Side-chain replacements in a minibinder against a TipAS domain

The binder covers a largely helical surface of the TipAS antibiotic-recognition domain-containing protein from Actinomycetes. This surface is rich in tryptophans and other aromatic side chains, with charged residues among them, and the 74-residue minibinder meets it mainly with its second and fourth helices. All structures and outcomes here come from a prediction model, so real binding may differ.

Target sequence: MSALESFDHEQYRDEVVDQWGQEAWSRGQSWWKNLGELGQKSFLAEGSALRSGYASALSAGHTPDSEPVVELVERHRVWITQAWGGTAPTAEQFRGLADMYVADERFARHYGGPENATFVRDAIHAWTSRTTNS

Starting binder sequence: SEEELVEKVKKVIEELEEVSEEDEERYIELNIELIDLIFQAVDEGNEKVFEVLDESGVPAYEIVVLIIFSILQN

In silico complex, binder last:
């Protein structure tokens, strides 16, 4: 079936409002604003570097569980931790995000397409399988 | 207004499509502006902005979703 099946933006937005309402959006917006311009640039630059790093590793023939990719996953987890106010994602949460990267066409496109997104998911799954989340 | 915000979002997306990815500084600046507009769209209940984002697939939307999704998981 087509990879163009649409993600329902209205359903996702409604889910956020139903669960947390305006306080959740306000906290996220406050975090973003509190980073300041340099912090915002740094956060986005690291996100871009992670995307490029995964794409380069895949192109170079590295496996998802190889040492260079493990290092990318560890940086990726730190990057998410920053967005989560200093709380690291659990293994289950990290795998859930990784699964979403493949399932949502826009996230897959963000990582460079379905093959690249699958590589990122596999890398995160391999990492979480080797580490115990306590 | 609702229409003003939609127009701003469209202009930023058009600029993103034209900027070279080799011009990383400009690319990042445009994504920052877009993230700010997305937060504003949520604050104002502007559903039309999300329709425009659906058609584009820009990375700024994914960053906002990551931030908001973390709040929901906590």
């Amino acid at each position: 079936m087509s990879a163009l099946e649409s993600f329902d933006h209205e359903q996702y937005r409604d889910e956020v409002v139903d669960q947390w309402g305006q306080e959740a959006w306000s906290r996220g917006q406050s975090w973003w604003k509190n980073l300041g311009e340099l912090g915002q640039k740094s956060f986005l630059a690291e996100g871009s570097a992670l995307r490029s790093g995964y794409a380069s590793a895949l192109s170079a023939g590295h496996t998802p569980d190889s040492e260079p990719v493990v290092e990318l996953v560890e940086r990726h987890r730190v990057w998410i931790t920053q967005a989560w106010g200093g709380t690291a994602p659990t293994a289950e949460q990290f795998r859930g995000l990784a699964d979403m990267y493949v399932a949502d066409e826009r996230f897959a496109r963000h990582y460079g397409g379905p093959e690249n997104a699958t590589f990122v998911r596999d890398a995160i799954h391999a990492w979480t399988s080797r580490t115990t989340n306590s | 207004s609702e229409e003003e915000l939609v127009e701003k979002v469209k202009k930023v997306i058009e600029e993103l499509e034209e900027v070279s990815e080799e011009d990383e500084e400009r690319y990042i600046e445009l994504n920052i502006e877009l993230i700010d507009l997305i937060f504003q769209a949520v604050d104002e209940g502007n559903e039309k902005v999300f329709e425009v984002l659906d058609e584009s697939g820009v990375p700024a939307y994914e960053i906002v979703v990551l931030i908001i999704f973390s709040i929901l998981q906590n």

Every replacement is made in the binder. Each mutant is built on and compared with the running best, which at first is the starting design.

1. E24Y+S70V changes Glu24 in helix 2, which grazes the target's Ser48, and Ser70 in helix 4, which lies against the target's Trp84 and hydrogen-bonds to it. The mutant comes out behind in the prediction, and the model cannot place it reliably. Valine has no hydroxyl to make that hydrogen bond, but either replacement could be responsible.

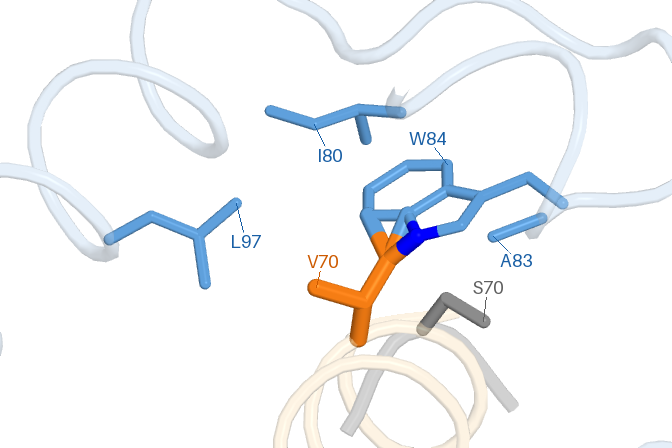
S70V beside the target's Ile80, Ala83, Trp84 and Leu97, with the old side chain gray, the new one orange and target residues blue. Throughout, dashed lines are the polar contacts of just the one model drawn; the text follows the consensus of the predictions, so the two can differ.

2. I35L alters a helix 2 isoleucine that rests against the target's Trp32 and Leu44. This single replacement is predicted to be strongly deleterious, leaving no trustworthy binding arrangement. Leucine is the same size as isoleucine but branches farther from the backbone, so the site probably depends on shape as well as hydrophobicity.

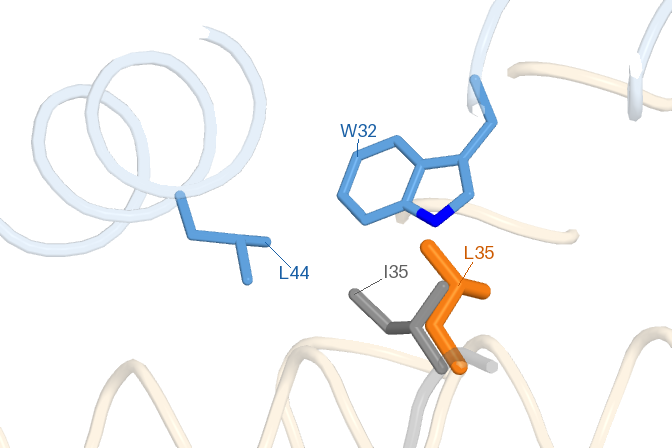
I35L with the target's Trp32 and Leu44.

3. I28R+D54I replaces Ile28 in helix 2, which contacts the target's Lys41, Leu44 and Ala45, and Asp54 in helix 3, which hydrogen-bonds to the target's His9 and forms a salt bridge with its Arg106. The prediction puts the mutant far behind, with its position on the target uncertain. Arginine would bring positive charge near Lys41, and isoleucine cannot make the aspartate's polar contacts; either could be costly.

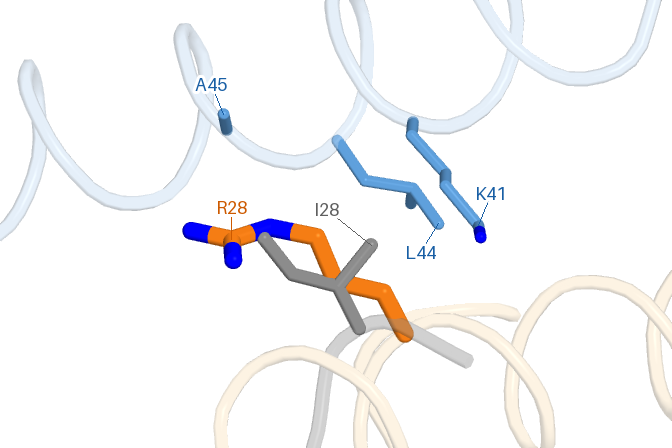
I28R with the target's Lys41, Leu44 and Ala45.

4. E51Q+N74Q changes Glu51 in helix 3, close to the like charge of the target's Glu10, and the terminal Asn74, which has no consistent partner. The pair is predicted to be neutral. Gln51 makes no lasting contact, Gln74 hydrogen-bonds to the backbone of the target's Trp84, and the binder's Tyr61 loses its hydrogen bond to the target's His9. These gains and losses may cancel, and the starting design stays.

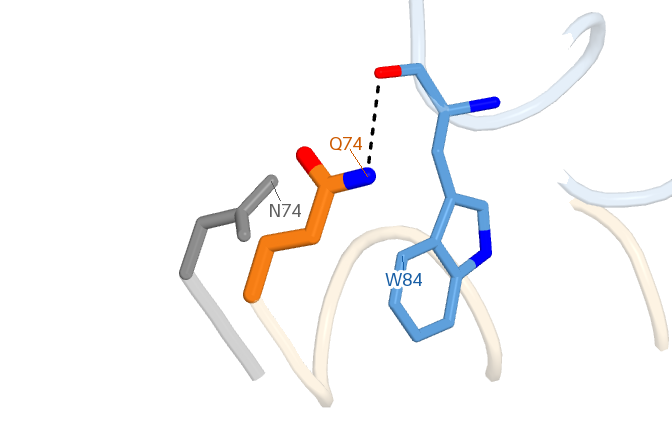
N74Q with the target's Trp84.

5. L66E+I68V changes two helix 4 residues: Leu66, which touches the target's Trp79 and Leu97, and Ile68, which touches its Trp25. The mutant is predicted to bind more tightly and becomes the running best. The binder shifts, with Glu66 lying against the target's Trp79, Tyr101 and Phe107 and hydrogen-bonding to its Tyr101 and Tyr111. Val68 meets the target's Trp20, Ala24 and Trp25. Burying a carboxylate is usually costly, but tyrosine hydroxyls can compensate by donating hydrogen bonds. That may explain the gain, although the smaller valine and the shift could also contribute.

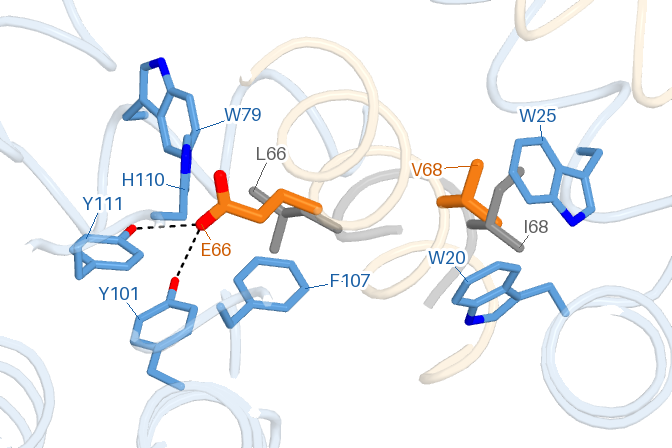
L66E+I68V with the target's Trp20, Trp25, Trp79, Tyr101, Phe107 and Tyr111.

6. G57D adds a side chain in the loop before helix 4, where Gly57 has no stable contact with the target. It is predicted to be beneficial and is carried forward. Asp57 forms a salt bridge with the target's Arg109, and the backbone of the binder's Ser56 gains a hydrogen bond to the target's Arg106. An acidic residue likely suits this arginine-rich edge, and replacing a flexible glycine may also steady the loop.

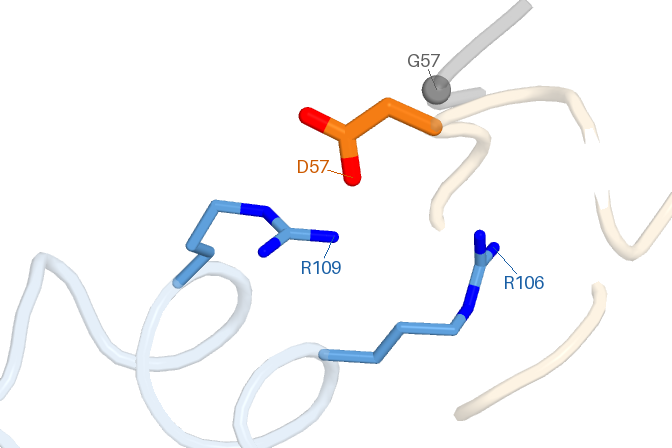
G57D with the target's Arg106 and Arg109.

7. E66Y+N74K replaces Glu66, hydrogen-bonded to the target's Tyr101 and Tyr111 and, through its backbone, to Trp84, along with Asn74, which brushes the target's Gln93. Predicted binding is much weaker. Tyr66 keeps the aromatic neighbors and the bond to Tyr101 but loses those to Tyr111 and Trp84, while Lys74 leans on Trp84. The binder's loop also loses backbone bonds to the target's Arg106. A bulky ring seems a poor substitute for the carboxylate, though the lysine may share the blame.

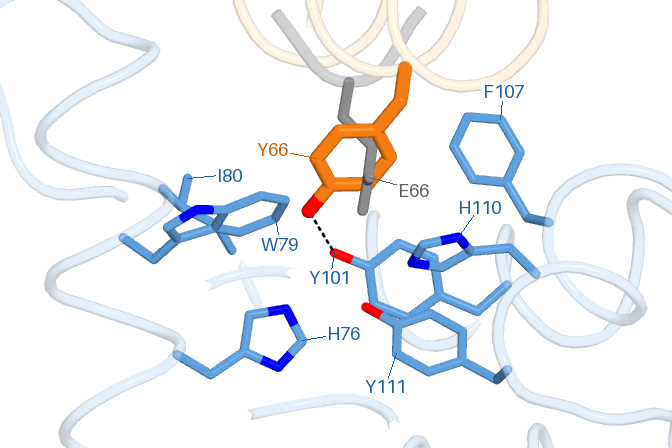
E66Y with the target's Trp79, Tyr101, Phe107 and Tyr111.

8. E66A+Q73M removes the same glutamate from among the target's tyrosines and changes Gln73, which sits against the target's Gln93 near the binder's end. This mutant falls far behind in the prediction. Ala66 only skims the target's Phe107, Met73 lies against its Trp84, and the loop's backbone bonds to its Arg106 again disappear. Alanine can neither fill the site nor hydrogen-bond through its side chain. Together with the previous mutant, this suggests that Glu66 matters, although neither changes it alone.

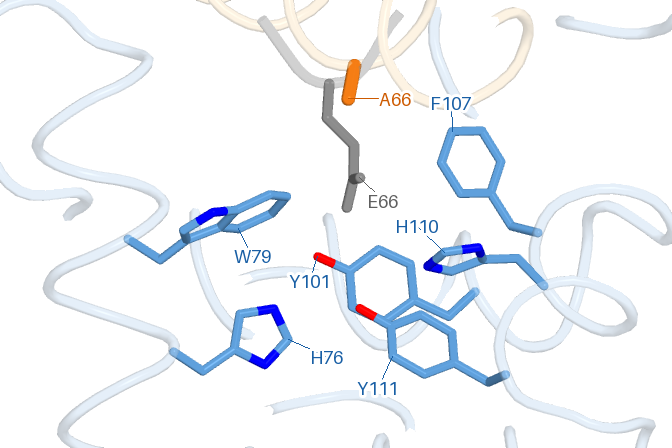
E66A with the target's Trp79, Tyr101, Phe107 and Tyr111.

9. P59E+E62D changes the start of helix 4. Pro59 lightly touches the target's Phe107 neighbor, His110, while Glu62 contacts the target's Arg106, Phe107 and His110 and forms a salt bridge with Arg106. The prediction comes out about level, so neither replacement is kept. Glu59 pairs with the target's Arg51 and rests on His110. Asp62 pairs with the target's Arg13 and Arg106 but no longer reaches Phe107. A gain at one position may be masking a loss at the other.

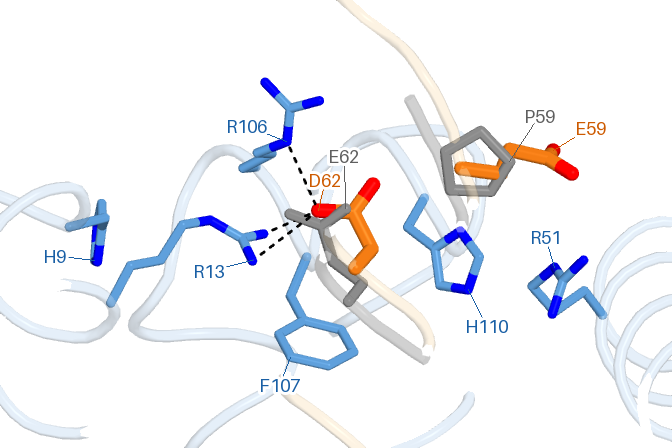
P59E+E62D with the target's Arg13, Arg51, Arg106, Phe107 and His110.

10. F39D+S56A replaces Phe39 in helix 2, which spans the target's Trp25, Gly28, Gln29 and Trp32, and the loop residue Ser56, whose backbone hydrogen-bonds to the target's Arg106. The combination is predicted to be strongly deleterious. Asp39 retains only Gln29, and Ala56 has no persistent contact. Trading a broad ring for a small charged group probably leaves the tryptophans poorly covered, though the loosened loop may add to the loss.

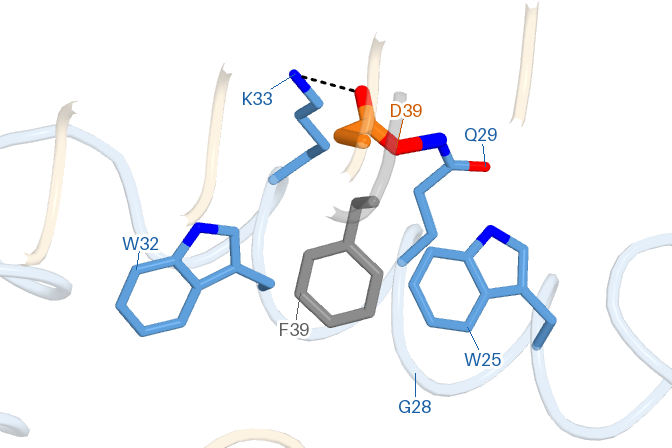
F39D with the target's Trp25, Gly28, Gln29 and Trp32.

11. I35G+L53E changes Ile35, seated against the target's Trp32 and Leu44, and Leu53 in helix 3, which just reaches the target's Arg106. The mutant is predicted to bind far more weakly, and no dependable complex emerges. Glycine removes the hydrophobic side chain and tends to destabilize helices, a plausible cause given how sensitive position 35 is. The effect of Glu53 cannot be separated out.

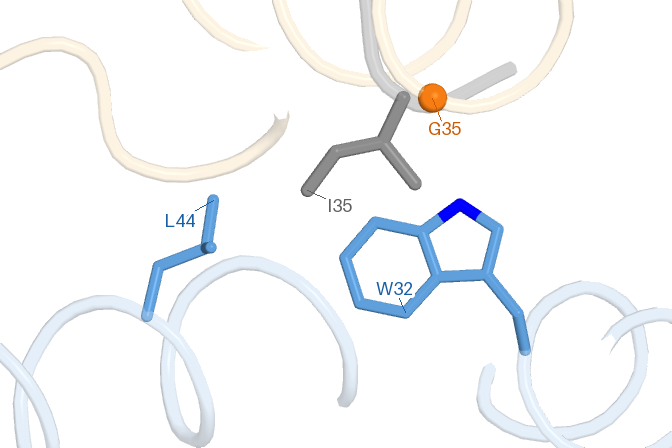
I35G with the target's Trp32 and Leu44.

12. I35L+Y61K pairs leucine in place of Ile35, next to the target's Trp32 and Leu44, with lysine in place of Tyr61, a helix 4 residue lying against the target's Arg106. It comes out far behind in the prediction, without a well-defined placement. I35L alone did the same to the starting design, so this says little about Lys61, even though a positive charge beside an arginine could be unfavorable.

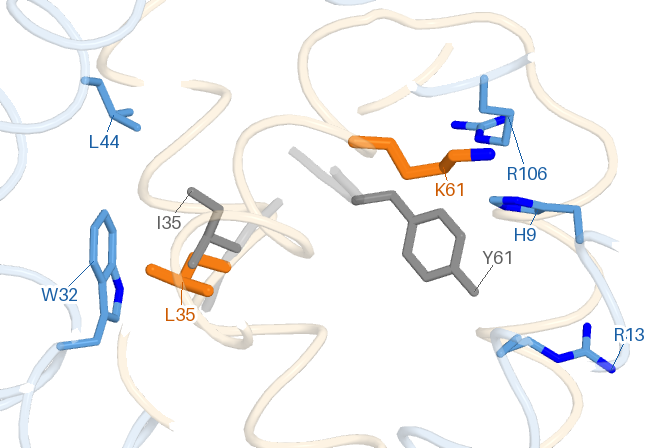
I35L+Y61K laid onto the earlier design's pose, with the target's His9, Arg13, Trp32, Leu44 and Arg106.

13. D43E+V64E lengthens Asp43 in helix 2, which grazes the target's Gln29, and puts a charge in place of Val64 in helix 4, which contacts the target's Trp25. Much weaker binding is predicted. Glu43 still only brushes Gln29, but the binder shifts and Glu64 now meets the target's Phe107 and pairs with its Arg106. The binder's Glu62 loses its own salt bridge to that arginine. The new charge appears to give up a hydrophobic contact only to displace an existing pairing.

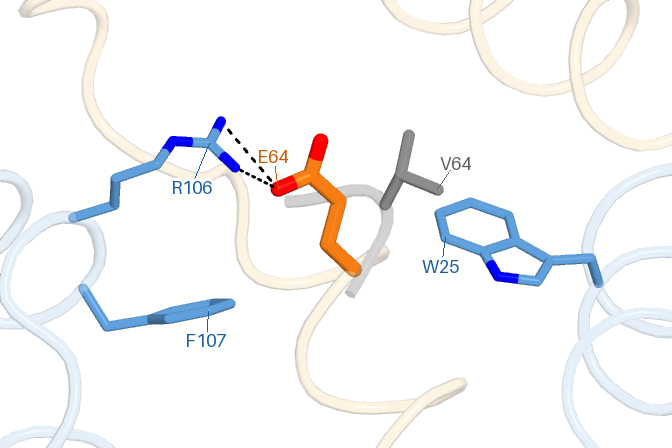
V64E with the target's Trp25, Arg106 and Phe107.

14. V42A+P59E trims Val42 in helix 2, which touches the target's Trp25, and replaces Pro59, in slight contact with the target's His110. The mutant comes out ahead in the prediction and becomes the running best. Ala42 still touches Trp25, while Glu59 again rests on His110 and forms a salt bridge with the target's Arg51. That pairing is a likely source of the gain, but alanine favors helices more than valine does and may help too.

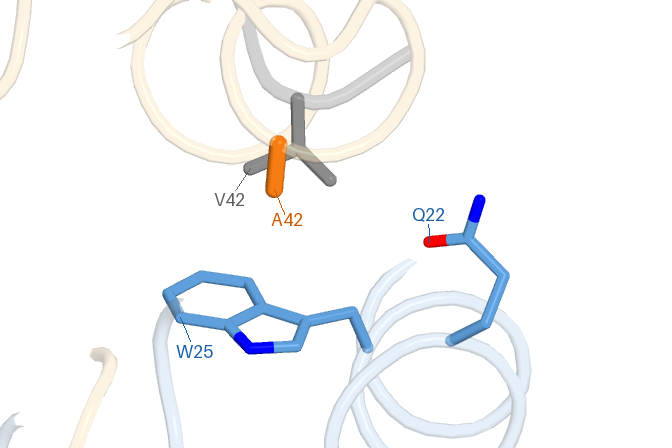
V42A with the target's Gln22 and Trp25.

15. F39V+S70V replaces Phe39, spread over the target's Trp25, Gly28, Gln29 and Trp32, and Ser70, which lies against the target's Trp84. The pair is predicted to be highly deleterious. Val39 keeps Trp25 and Gln29 but loses Gly28 and Trp32, and Val70 touches Trp84 and the target's Gln93. Read alongside the Asp39 mutant, this suggests that position 39 needs the ring's breadth as well as its hydrophobicity. However, Val70 also appeared in an earlier mutant that fell behind and may contribute.

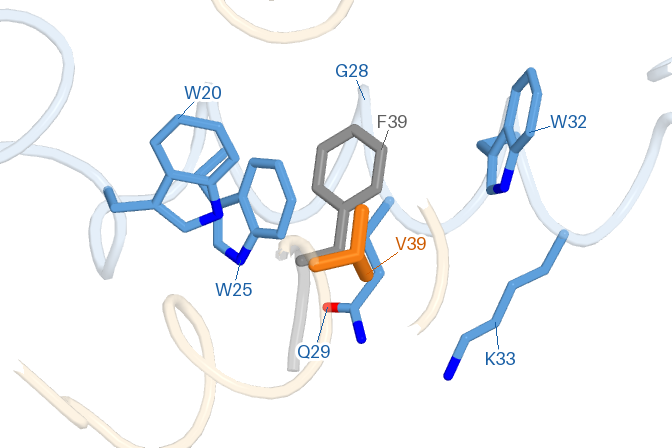
F39V with the target's Trp25, Gly28, Gln29 and Trp32.

16. S70G removes the small helix 4 side chain that rests on the target's Trp84. The mutant is predicted to bind more weakly. Gly70 hardly reaches Trp84, and the binder's Ile71 loses contact with the target's Trp20. Reduced packing and a more flexible helix end are plausible reasons.

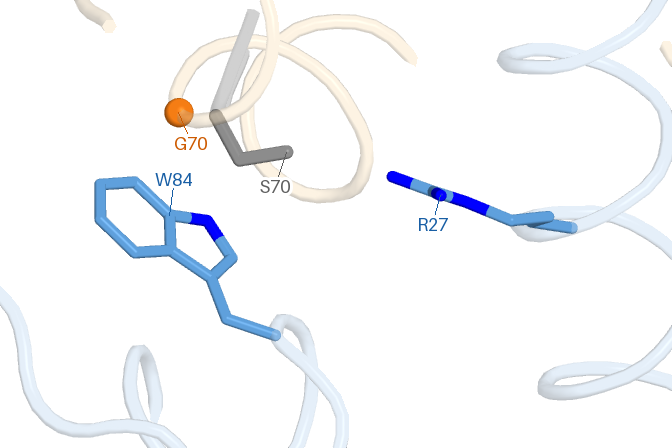
S70G with the target's Arg27 and Trp84.

17. E62D shortens Glu62, which contacts the target's Arg106, Phe107 and His110, pairing with Arg106 while sitting near the like charge of its Asp104. The prediction places this mutant behind. Asp62 keeps the salt bridge but loses Phe107, and the binder's Val65 parts from the target's Met100. Glutamate's extra methylene seems to supply useful packing. This supports the idea that E62D offset a benefit from P59E when the two were combined.

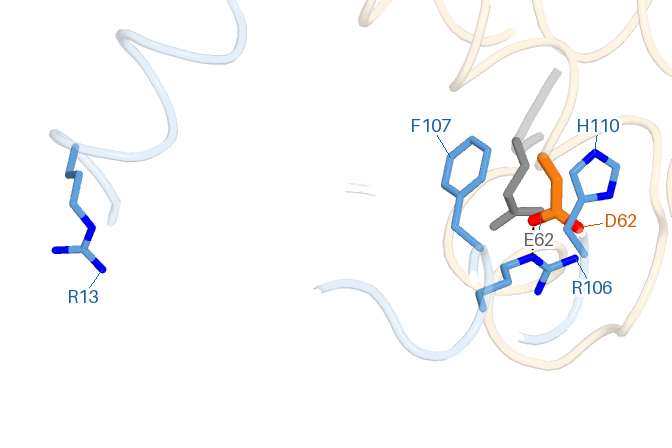
E62D with the target's Arg13, Arg106, Phe107 and His110.

18. V65I enlarges Val65 in helix 4, which contacts the target's Met100 and Phe107. It is predicted to be neutral and is not kept. Ile65 has the same partners, and the binder's Glu62 gains a salt bridge to the target's Arg13 without a net benefit. The site apparently accepts either branched hydrophobic residue.

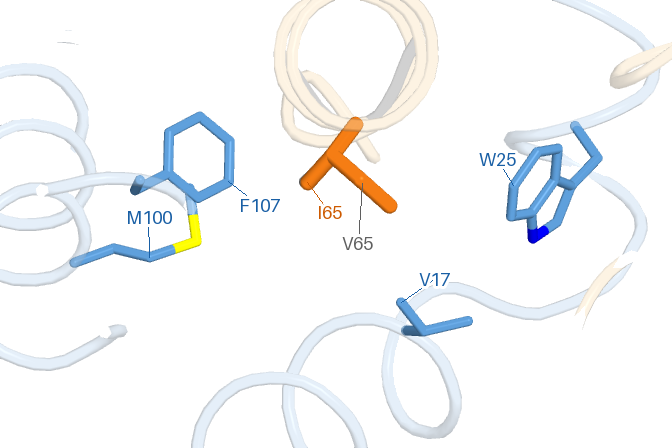
V65I with the target's Val17, Trp25, Met100 and Phe107.

The best design overall is mutant 14, carrying V42A+G57D+P59E+L66E+I68V. It comes out far ahead of the starting design in the prediction, and its interface is modelled with confidence.

Final binder sequence: SEEELVEKVKKVIEELEEVSEEDEERYIELNIELIDLIFQAADEGNEKVFEVLDESDVEAYEIVVEIVFSILQN

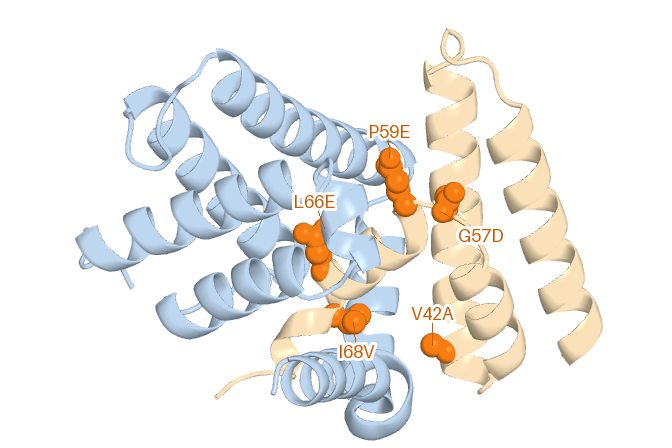
The final complex, with the target pale blue, the binder pale orange and side chains that differ from the start shown as orange spheres.

Against this target, the predictions favor well-fitted hydrophobic side chains on binder helix 2: isoleucine at 35 against the target's Trp32 and Leu44, and a broad ring at 39 across its Trp25 and Trp32. Alanine suffices at 42. On helix 4, they favor valines at 64 and 68 against the target's Trp25, valine or isoleucine at 65, and serine at 70 beside its Trp84.

They also favor acidic residues where the target offers specific partners. The binder's Glu66 hydrogen-bonds to the target's Tyr101 and Tyr111, while its Asp57, Glu59 and Glu62 pair with the target's Arg109, Arg51 and Arg106, respectively. Of these, only Asp57 and Glu62 are tested by single replacements.

The clearest changes to avoid are leucine at binder position 35, aspartate at 62 and glycine at 70. Paired replacements also argue against shrinking Phe39, swapping Glu66 for tyrosine or alanine, and putting charges at 28 or 64. An added salt bridge seems to help most when the surrounding packing survives.